Interviewer: The target is an archaeal DSBA-like thioredoxin domain-containing protein.

Target sequence: MNKVIVFSDYSCPFCYLSKKALDMLVGKHDIKLEWIGYEIHPKIPEGGMTLPEMGFEEDYIDVIAGEIKKYALQFDMEINIPERFSNSHLALLLTELARDRGVFKEFNDRVYQDYWVRKIDISDITRLYSYLEELEISRSEIDVFLKTTARERFEENLKLVESYGVSAVPNFIINGKQLRGLQTYEDLKKAL

Starting binder: MSRRLKEFLEEIEKHYGRDSIAYLNAFMYGLELIFKKGPEGLEILDRLSDEEFDEFVKRFLSQ

Designer: The structures and binding effects we discuss are all computed predictions, not measurements.

Interviewer: D19N/F35L changes a loop residue and a helix 2 residue of the binder, neither with reliable contacts. What happens to predicted binding?

Designer: It likely stays put. Neither version has a trustworthy placement on the target, so the start remains the working design.

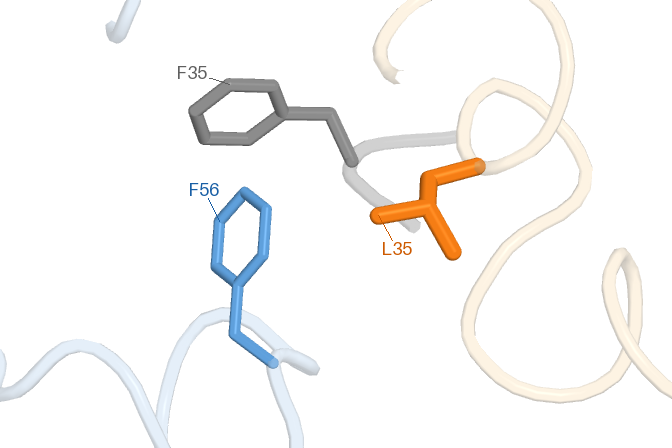
F35L near target Phe56, with the old binder overlaid on the new pose, the old side chain gray, the new one orange and target residues blue. Each close-up shows one of several predicted models, with close polar atoms joined by dashes; the text counts only contacts that most of the models share.

Interviewer: Does R18Q/I21L, in that loop and helix, again without known contacts, strengthen the modelled hold?

Designer: No, predicted binding stays roughly where it was. Placement is still uncertain, and both changes are dropped.

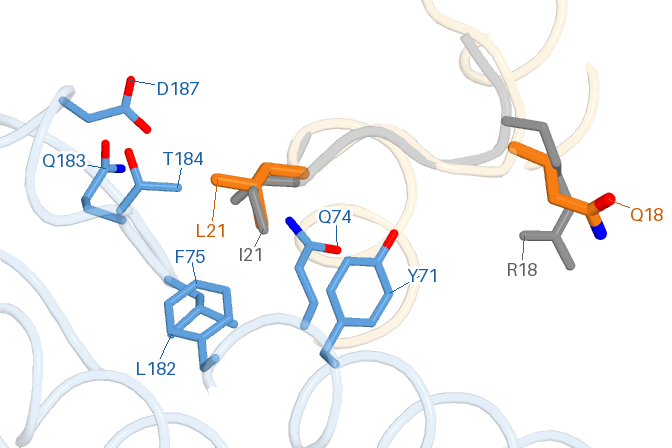
R18Q/I21L near target Tyr71, Phe75 and Leu182.

Interviewer: Binder Leu24 in helix 2 and Gln63 at the tail also lack defined partners. Does L24Y/Q63S tighten or loosen the modelled complex?

Designer: Neither, appreciably. The pose remains unsettled, so we keep the start.

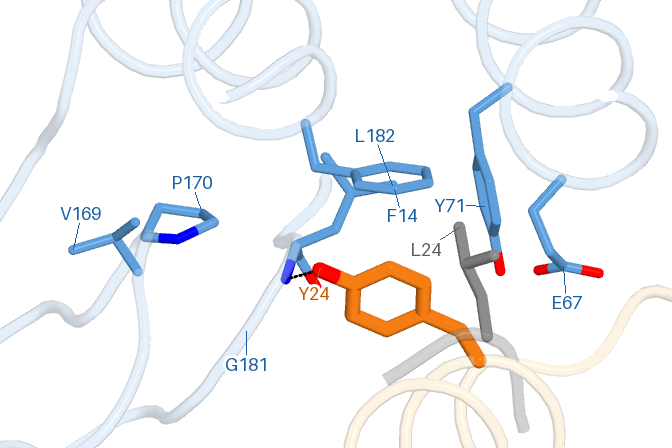
L24Y near target Phe14, Glu67 and Tyr71.

Interviewer: Would L5F/I34T, at similarly unplaced positions in helices 1 and 2, be expected to raise or lower binding?

Designer: It would likely leave predicted binding unchanged. No credible interface appears, and neither change stays.

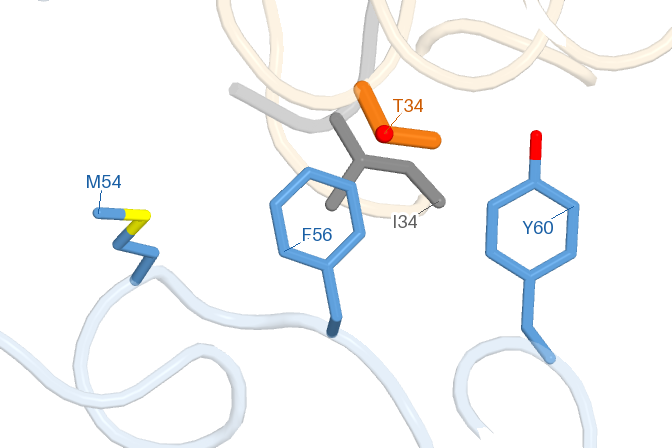
I34T near target Met54, Phe56 and Tyr60.

Interviewer: Is L31D/F35P, replacing two helix 2 residues with no established contacts, an improvement?

Designer: No, it's a predicted step backward, and we discard it. There is no reliable pose to explain why, though proline disrupts helices and aspartate replaces a greasy side chain with a charge.

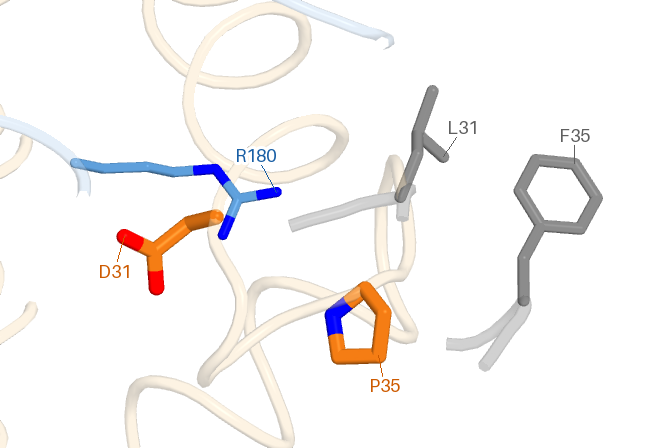
L31D/F35P near target Arg180, with the old binder overlaid on the new pose.

Interviewer: Binder Glu32, also in helix 2, has no assignable partner. What happens with E32Q?

Designer: Predicted binding goes up, and this becomes the working design. A defined pose emerges, with Gln32 against target Ile40, Ala168 and Val169, hydrogen bonding to the Val169 backbone. A neutral amide probably tolerates that nonpolar setting better than a carboxylate, and it can also donate hydrogen bonds.

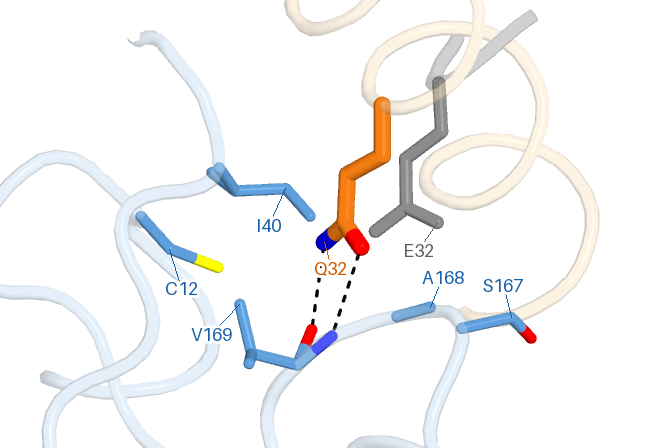
E32Q near target Ile40, Ala168 and Val169.

Interviewer: One turn earlier, binder Met28 rests on target Phe14. Is M28F expected to strengthen the hold?

Designer: No, predicted binding is about level, so Met28 stays. The ring keeps Phe14 and reaches target Ile68, but binder Arg18 loses its salt bridge to target Glu67, among other shifts. Gains and losses may cancel.

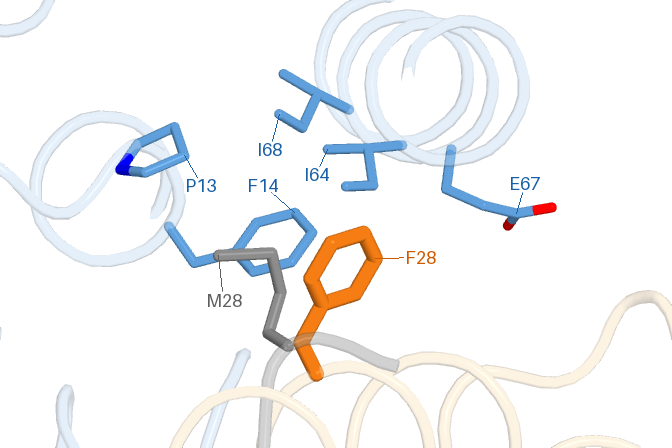
M28F near target Pro13, Phe14 and Ile68.

Interviewer: Binder Glu13 in helix 1 has no lasting contact, and loop residue Lys37 grazes target Lys43. In the computational model, does E13A/K37D tighten or loosen the complex?

Designer: It tightens the modelled complex, and both carry forward. Ala13 stays clear and Asp37 still only brushes Lys43, while binder Met1 and Leu9 gain contacts with target Glu57 and Tyr60, respectively. Reversing the charge near Lys43 may relieve repulsion, but neither change can be credited alone.

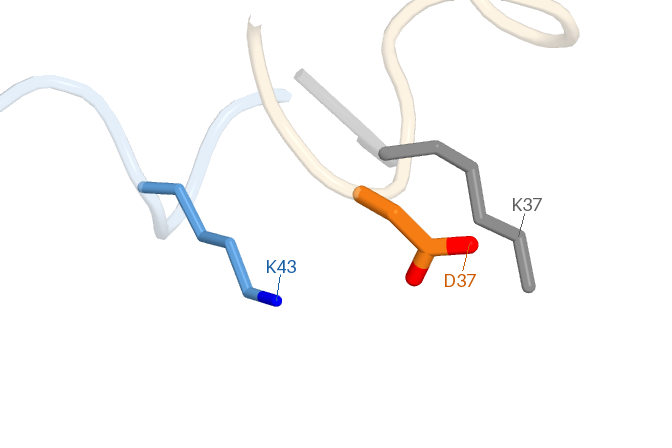
K37D near target Lys43.

Interviewer: In helix 2, binder Asn25 meets target Gly181 and Leu182, hydrogen bonding to the latter's backbone, while Phe27 touches target Ile64. Would N25F/F27M be expected to raise or lower binding?

Designer: It's predicted to lower it sharply, so we reject it. The defined pose disappears. Phenylalanine cannot make that side-chain hydrogen bond and may be too bulky, though losing the ring at 27 could also contribute.

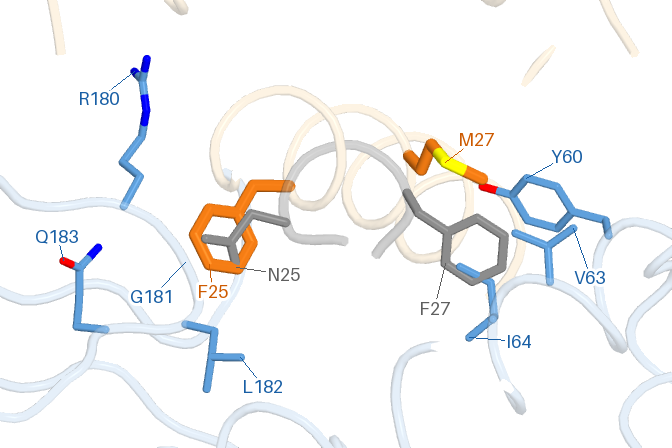
N25F/F27M near target Tyr60, Ile64, Gly181 and Leu182.

Interviewer: Early in helix 2, binder Ile21 and Leu24 both touch target Tyr71, and Leu24 also meets Phe14. Is I21L/L24M an improvement?

Designer: Yes, a predicted improvement, and we keep both. Leu21 retains Tyr71, adding a backbone hydrogen bond to it and contact with target Leu182. Met24 keeps both partners and reaches target Glu67. The pair may fit this aromatic patch more closely. I21L brought no gain alongside R18Q, but that design had no settled pose.

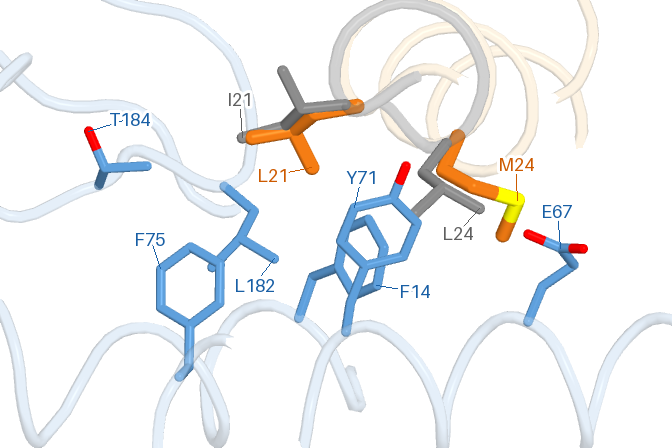
I21L/L24M near target Phe14, Glu67, Tyr71 and Leu182.

Interviewer: What happens with L21S, given Leu21's contacts with target Tyr71 and Leu182?

Designer: Computed binding goes down, so leucine stays. Ser21 makes no lasting contact, and binder Asn25, Phe27 and Met28 each lose some packing. Serine is probably too small and polar to support this end of the helix.

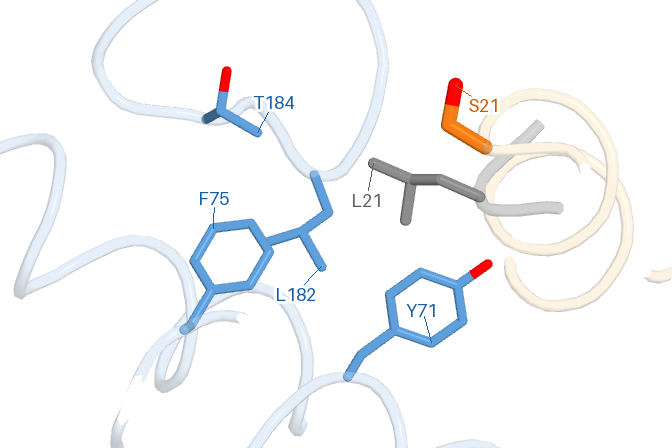
L21S near target Tyr71, Phe75 and Leu182.

Interviewer: Binder Phe60, in helix 4, makes no consistent target contact. Does F60I strengthen the modelled hold?

Designer: Yes, it's predicted to, and it joins the working design. Ile60 also stays off the target, although binder Gln63 now lies against target Arg180. The contacts don't clearly explain the gain, which may be indirect.

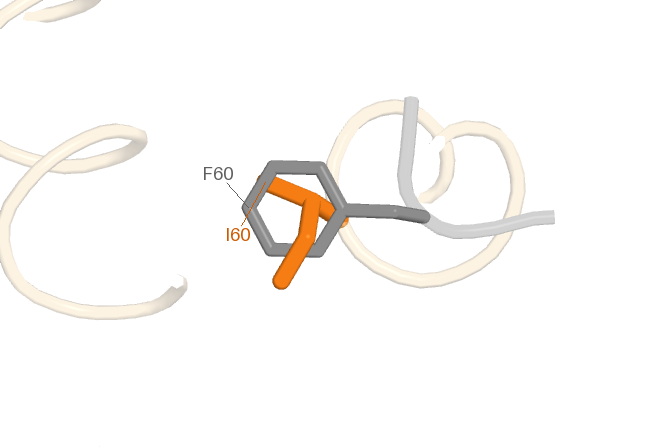
F60I, with no target residue close enough to draw.

Interviewer: Binder Leu9 leans on target Tyr60, and Phe35 on target Met54 and Phe56. Does L9A/F35W tighten or loosen the modelled complex?

Designer: Neither, so both are dropped. Trp35 additionally reaches target His41 and Leu51, while Ala9 hardly meets Tyr60 and binder Leu5 moves onto it. Extra packing at 35 may offset the loss at 9.

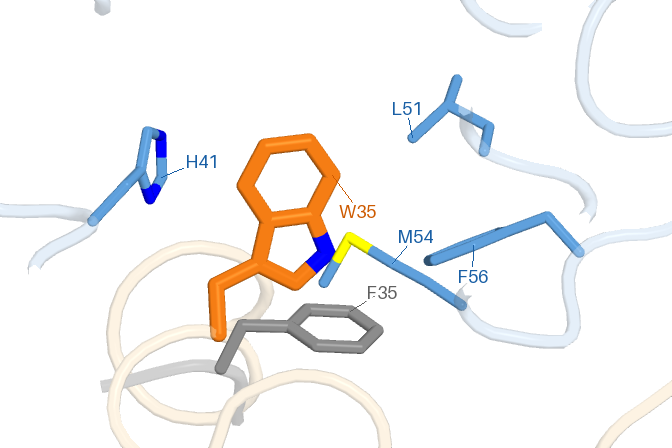
F35W near target His41, Leu51, Met54 and Phe56.

Interviewer: Leu9 still touches target Tyr60. Binder Tyr29, in helix 2, contacts target Ser167 and Ala168, hydrogen bonding to the serine. Would L9I/Y29A be predicted to raise or lower binding?

Designer: It's expected to raise it, and both are kept. Ile9 retains Tyr60, Ala29 just skims Ala168, and binder Gln63 trades its hydrogen bond with target Arg180 for one with Ser167. Removing the ring may make room there, but the two changes' effects aren't separated.

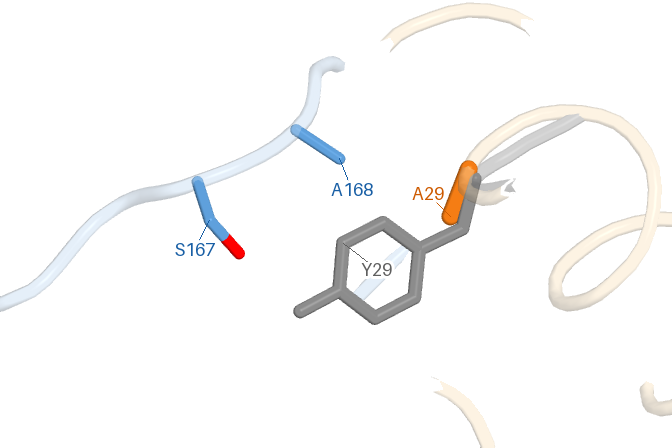
Y29A near target Ser167 and Ala168.

Interviewer: In the loop after helix 2, binder Lys36 hydrogen bonds to target Tyr38, and Pro39 touches target Met49. Is K36L/P39G an improvement?

Designer: No, it's a predicted step backward, and we discard it. Leu36 nestles against target Tyr38, Ile40 and Pro42 but loses the hydrogen bond. Gly39 leaves Met49 and only grazes target Lys43. The lost interactions, or a floppier loop, may outweigh the added packing.

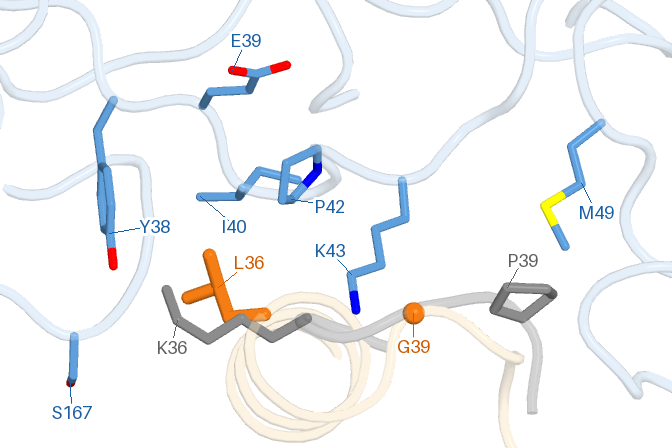
K36L/P39G near target Tyr38, Ile40, Pro42 and Met49.

Interviewer: Which design comes out best overall?

Designer: The one carrying L9I/E13A/I21L/L24M/Y29A/E32Q/K37D/F60I. It is predicted to bind far better than the start, with a confidently modelled interface.

Final binder: MSRRLKEFIEEIAKHYGRDSLAYMNAFMAGLQLIFKDGPEGLEILDRLSDEEFDEFVKRILSQ

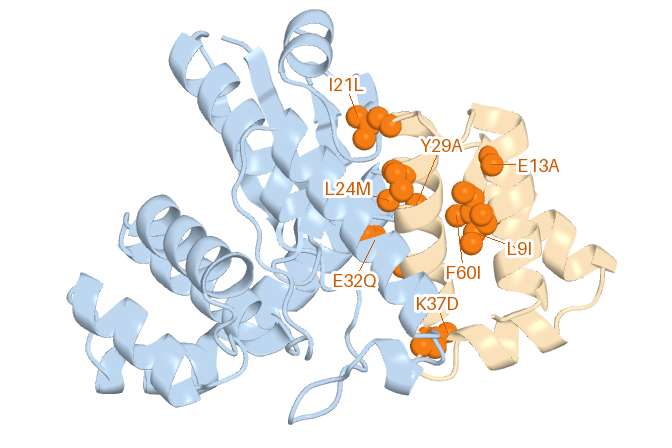
The whole final complex, with the target pale blue, the binder pale orange and side chains differing from the start as orange spheres.

Interviewer: What does this target want from a binder?

Designer: The predictions favor helix 2 carrying the interface, with two neutral amides bonded to target backbone: Gln32 to Val169 and Asn25 to Leu182. Around them, they favor nonpolar packing, with binder Leu21 and Met24 on target Tyr71, Met28 on Pro13 and Phe14, Phe27 and Ile9 on Tyr60, and Leu31 and Phe35 on Phe56. Binder position 29 can be small, and isoleucine is preferred to phenylalanine at 60.

They disfavor glutamate at 32 and serine at 21, along with N25F/F27M, L31D/F35P and K36L/P39G, judged only as pairs. The variants with larger rings at 28 or 35 reach more of the target without any predicted gain.